# Fitting an antibody to a UPF0033 domain-containing protein

How can an antibody grip a surface that mixes oily side chains with charged ones? Nonpolar groups benefit from being covered, while charges give up their water only at a cost. Our target, a UPF0033 domain-containing protein from Gammaproteobacteria, poses this problem on a largely helical site.

Target sequence: MTDDLQISCHLDTRGTRCPIPLLRAKQALKTMQPGELLEVLSTDPSAKGDFDAMLRHLPHEMVLHSQMAETPVVDRIVIRKGAE

Starting antibody Fv: VH: QVQLQESGPGLVKPSQTLSLTCSFSGFSITNLLDLYGWIRQPSGKGLEWLAHINWEDSKFYNPSLKSRLTISKDTSKNQVSLKITSVTAADTAVYFCARFNLGKPALVSWGQGTLVTVSS VL: DIQMTQSTSSLSASVGDRVTITCRASQSISKYLNWYQQKPGKAVKLLIYWASKLESGVPSRFSGSGSGTDYTLTISSLQQEDFATYFCQQSYSKYLTFGQGTKLEIK

Numbering is sequential along each chain and follows no antibody scheme. Every structure and effect here is a prediction, with no binding measurement behind it. Each mutant is compared with the baseline, the best design so far.

## 1. Heavy-chain L33→W / light-chain S91→Y

What happens when both chains receive a large aromatic residue?

Result: The mutant ranks lower and is set aside. In the baseline, heavy-chain L33 rests against target L22 and L23, and the light-chain S91 backbone hydrogen-bonds to target H57. The mutant cannot be placed reliably, so crowding is only a guess.

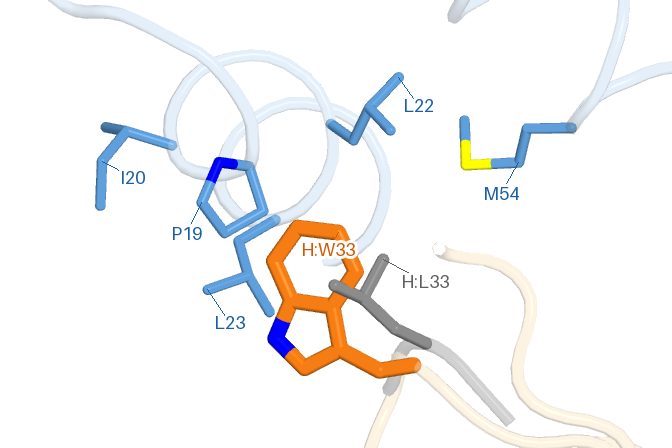
Heavy-chain L33→W overlaid on the baseline pose near target L22 and L23, with the old side chain gray, the new one orange and target residues blue. In every panel, a dashed line is a polar contact in that particular model; a bond that most other predictions lack is treated as absent in the text.

## 2. Heavy-chain F60→Y

What does an added hydroxyl do in CDR-H2?

Result: Computed binding holds about level, and F60 stays. The phenylalanine lies against target H57 and L58, whereas tyrosine hydrogen-bonds to the H57 backbone. Exchanging packing for a polar bond may be an even trade.

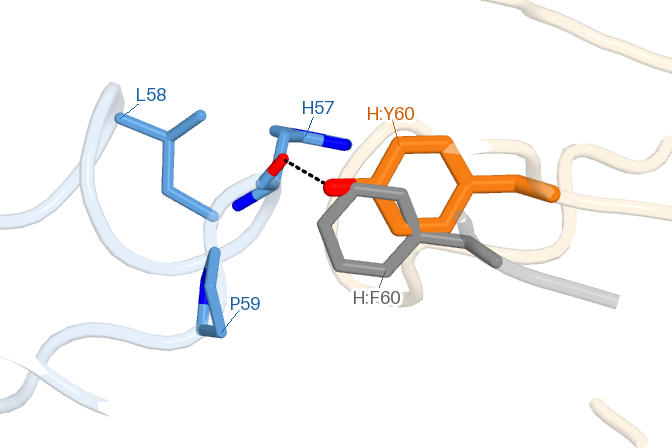
Heavy-chain F60→Y beside target H57, L58 and P59.

## 3. Heavy-chain F100→H

Can histidine stand in for phenylalanine in CDR-H3?

Result: This is a poorer predicted binder, so F100 remains. Its ring contacts target H57, which a smaller, more polar ring may cover less well. The mutant has no dependable pose to confirm this.

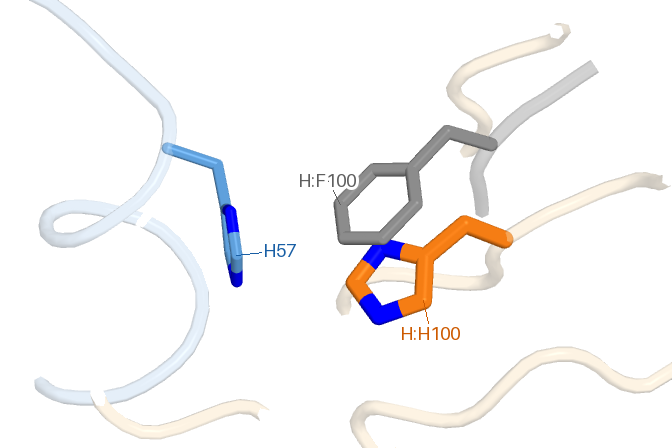
Heavy-chain F100→H beside target H57.

## 4. Heavy-chain L32→F / light-chain L96→V

Suppose one leucine grows while another shrinks?

Result: Computed binding goes down, and both leucines stay. Heavy-chain L32 sits against target K26 and Q27, with a backbone hydrogen bond to K26, while light-chain L96 only grazes target H57. The mutant's placement is uncertain, and neither substitution can be singled out.

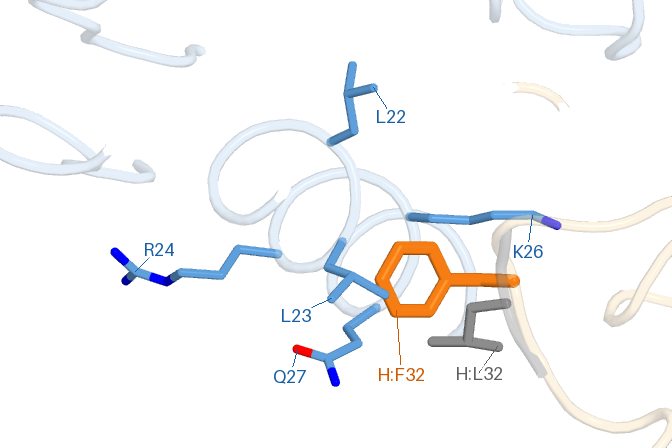
Heavy-chain L32→F overlaid on the baseline pose near target L23, K26 and Q27.

## 5. Heavy-chain W55→D

What if a CDR-H2 tryptophan gives way to a small acid?

Result: The mutant is far more likely to bind, by the model, and becomes the baseline. Tryptophan leans on target K30, whereas aspartate forms salt bridges with both K26 and K30. These lysines lie one helical turn apart, so a single carboxylate can reach both. That pairing probably outweighs the lost ring packing and the lost contact between heavy-chain F60 and target H57.

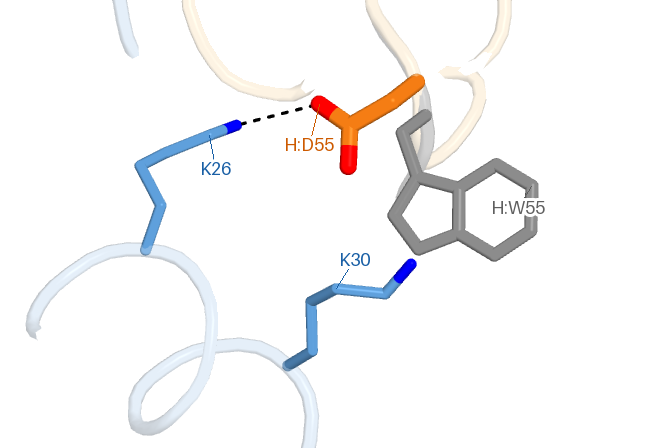
Heavy-chain W55→D with target K26 and K30.

## 6. Heavy-chain F60→Y / P105→T

How does the tyrosine fare alongside a threonine in CDR-H3?

Result: The pair ranks higher, and both are carried forward. Where heavy-chain F60 touches target L58, Y60 packs against H57 and hydrogen-bonds to its backbone. Heavy-chain T105 keeps proline's contacts with target A53 and H57, and light-chain W50 now meets target D50. Tyrosine alone is neutral in mutant 2, but the baseline has since changed, so the credit cannot be divided.

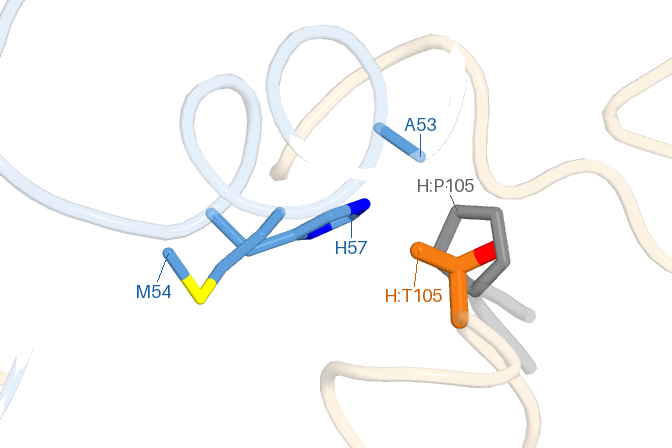
Heavy-chain P105→T with target A53, M54 and H57.

## 7. Heavy-chain A106→Y / light-chain K94→R

What comes of larger side chains at the fringe of the interface?

Result: Computed binding drops sharply, and both are discarded. Heavy-chain A106 has no stable target contact, and tyrosine merely brushes target H57. Light-chain R94 extends lysine's faint contacts with target R56 and H57 to L58 and P59. Meanwhile, heavy-chain E56 loses a salt bridge to target K81, heavy-chain T105 leaves target H57, and light-chain W50 leaves target D50. The added bulk may shift the interface.

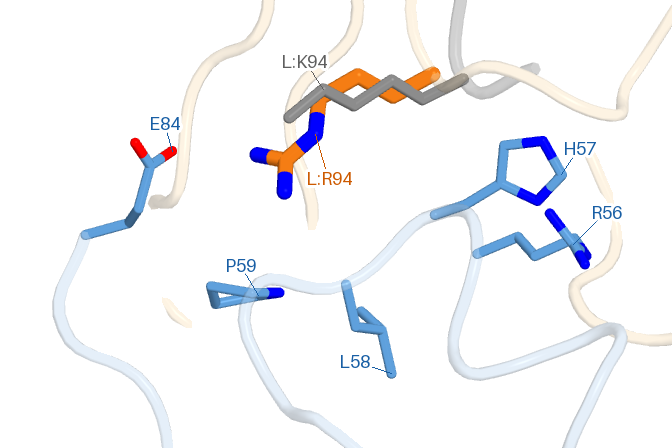
Light-chain K94→R near target R56, H57, L58 and P59.

## 8. Light-chain K94→P

How does CDR-L3 respond to a proline here?

Result: The ranking barely moves, and K94 stays. Both residues only skim target R56 and H57, suggesting that the lysine contributes little.

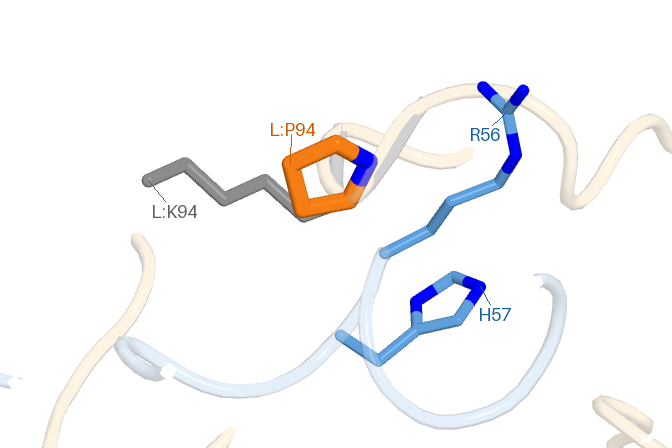
Light-chain K94→P near target R56 and H57.

## 9. Light-chain S91→Q / K94→Q

What do two glutamines do in this loop?

Result: They make a much poorer predicted binder and are dropped. The backbone hydrogen bond from light-chain position 91 switches from target H57 to R56. Unlike the loosely placed lysine, Q94 packs against target R56 and bonds to its backbone. The heavy chain gains some contacts, but its E56 loses target K30 and K81, and its L102 loses target L58. The new interactions apparently fail to repay those displaced.

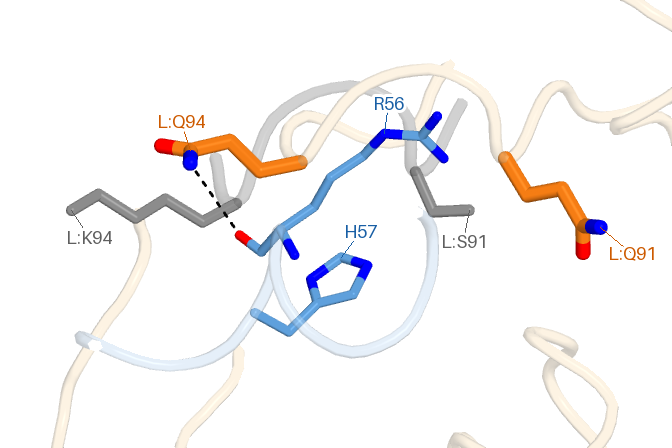
Light-chain S91→Q / K94→Q with target R56 and H57.

## 10. Heavy-chain L32→F

What does this CDR-H1 substitution do on its own?

Result: It ranks far lower, so leucine stays. Phenylalanine retains the contacts with target L23, K26 and Q27, including the backbone hydrogen bond, and adds K30. The contacts do not explain the fall, though the ring might crowd the lysines that heavy-chain D55 engages.

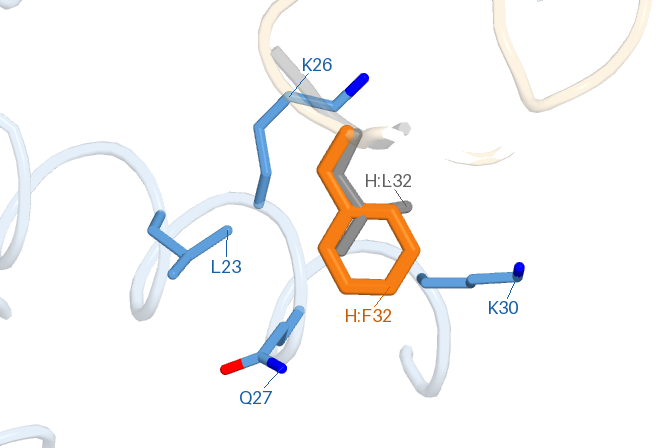
Heavy-chain L32→F with target L23, K26, Q27 and K30.

## 11. Heavy-chain S58→N

Does an amide in place of this CDR-H2 serine matter?

Result: Predicted binding is essentially unchanged, as is the baseline. Serine hardly reaches target P59 and E84, while asparagine settles against P59. This contact may be too peripheral to count.

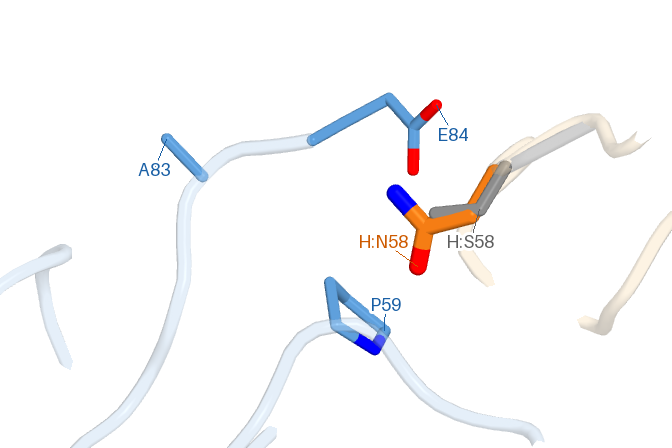
Heavy-chain S58→N near target P59, A83 and E84.

## 12. Heavy-chain G103→I

What happens when a CDR-H3 glycine acquires a branched side chain?

Result: Computed binding goes up, and I103 joins the baseline. Glycine scarcely meets target L22, whereas isoleucine packs against target P19. Covering that nonpolar ring plausibly supplies the gain, even though light-chain W50 loses its contact with target D50.

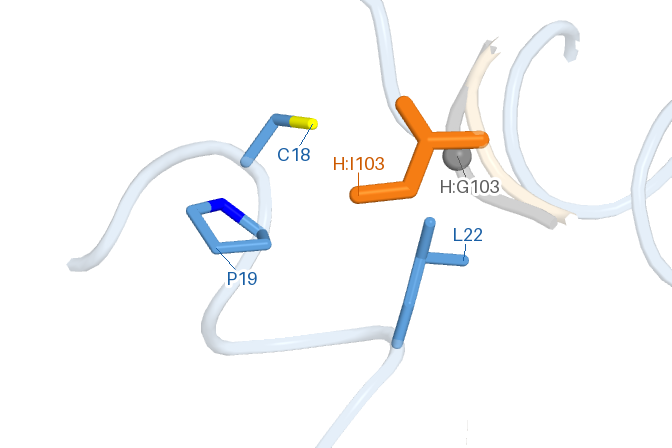
Heavy-chain G103→I with target C18, P19 and L22.

## 13. Light-chain S91→L / Y92→F

How does a more hydrophobic CDR-L3 perform?

Result: By the model, it is less likely to bind, and neither substitution is kept. The backbone hydrogen bonds to target H57 and R56 persist, as does the packing against R56, and light-chain W50 gains target D50 and A53. Both substitutions remove a hydroxyl, but the contacts leave the decline unexplained.

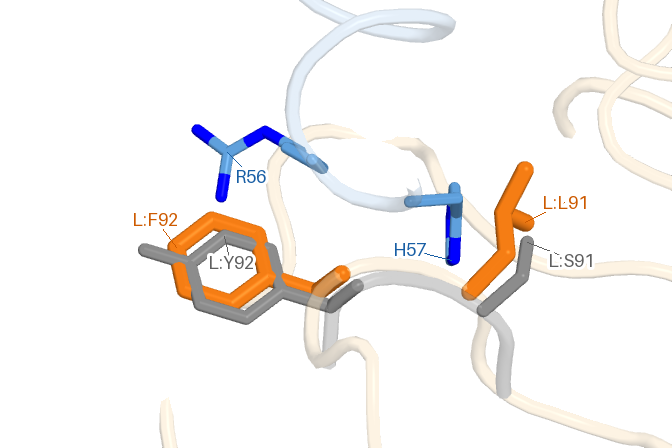
Light-chain S91→L / Y92→F with target R56 and H57.

## 14. Heavy-chain F100→Y / light-chain Y92→E

What if the target's histidine is offered a hydroxyl, and its arginine an acid?

Result: The mutant ranks far below the baseline, which stands. Heavy-chain Y100 keeps its packing against target H57 and adds a hydrogen bond. Light-chain E92 forms a salt bridge with target R56 but gives up tyrosine's packing and backbone bond there. Heavy-chain I103 gains target L22, while heavy-chain T105 loses target H57. The new polar pairs may not repay the cost of shedding water, though either substitution could be responsible.

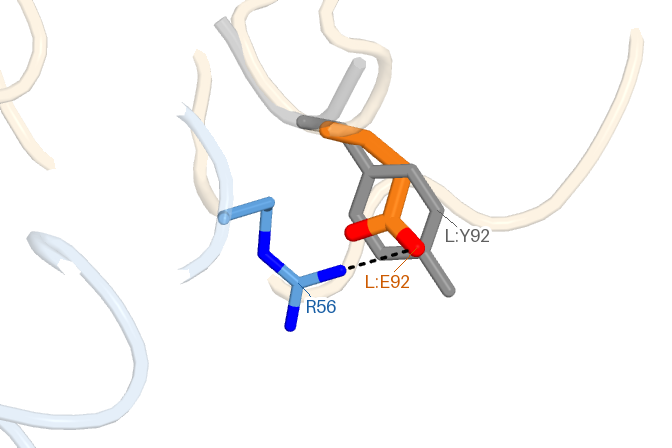
Light-chain Y92→E with target R56.

## 15. Heavy-chain S58→D

What does another acid do in CDR-H2?

Result: It ranks about the same, and serine is retained. Aspartate turns faint contacts with target P59 and E84 into packing and hydrogen-bonds to the E84 backbone. It forms no salt bridge, and the nearby glutamate's charge may offset any benefit.

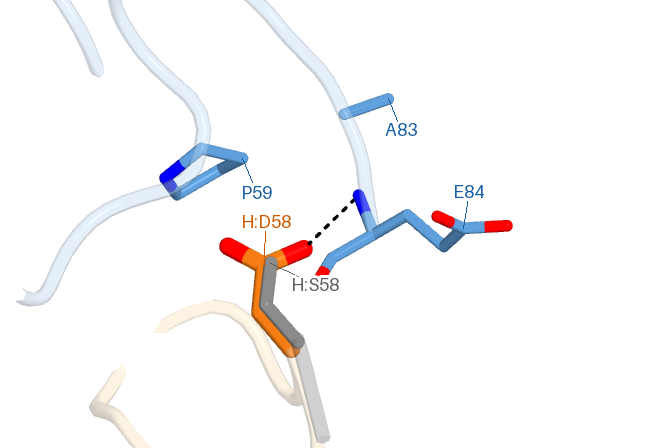
Heavy-chain S58→D near target P59, A83 and E84.

## What this target wants from a binder

The best design is mutant 12, carrying heavy-chain W55→D / F60→Y / G103→I / P105→T. It ranks far above the start, and its interface is predicted with confidence.

Final sequence: VH: QVQLQESGPGLVKPSQTLSLTCSFSGFSITNLLDLYGWIRQPSGKGLEWLAHINDEDSKYYNPSLKSRLTISKDTSKNQVSLKITSVTAADTAVYFCARFNLIKTALVSWGQGTLVTVSS VL: DIQMTQSTSSLSASVGDRVTITCRASQSISKYLNWYQQKPGKAVKLLIYWASKLESGVPSRFSGSGSGTDYTLTISSLQQEDFATYFCQQSYSKYLTFGQGTKLEIK

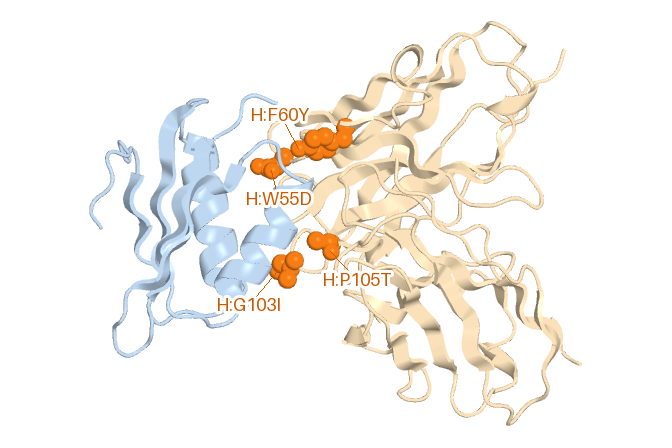
The final complex, with the target pale blue, the binder pale orange and side chains that differ from the start as orange spheres.

The predictions favor acids facing the target's lysines: heavy-chain D55 at K26 and K30, and heavy-chain E56 at K81. They favor aliphatic side chains over its nonpolar surface, with heavy-chain L32 and L33 around target L22 and L23, heavy-chain L102 on target M54 and L58, and heavy-chain I103 on target P19.

Around target H57, the preferred arrangement has aromatic rings at heavy-chain Y60 and F100, the compact heavy-chain T105, and a backbone hydrogen bond from light-chain S91. Target R56 is held by the light-chain tyrosines Y32 and Y92.

The predictions argue against phenylalanine at heavy-chain position 32 and histidine at heavy-chain position 100. Enlarging light-chain S91 or replacing light-chain Y92 also looks risky, although that evidence comes only from paired substitutions. Extra contacts alone are a poor guide to computed binding, so weigh each new interaction against what it displaces.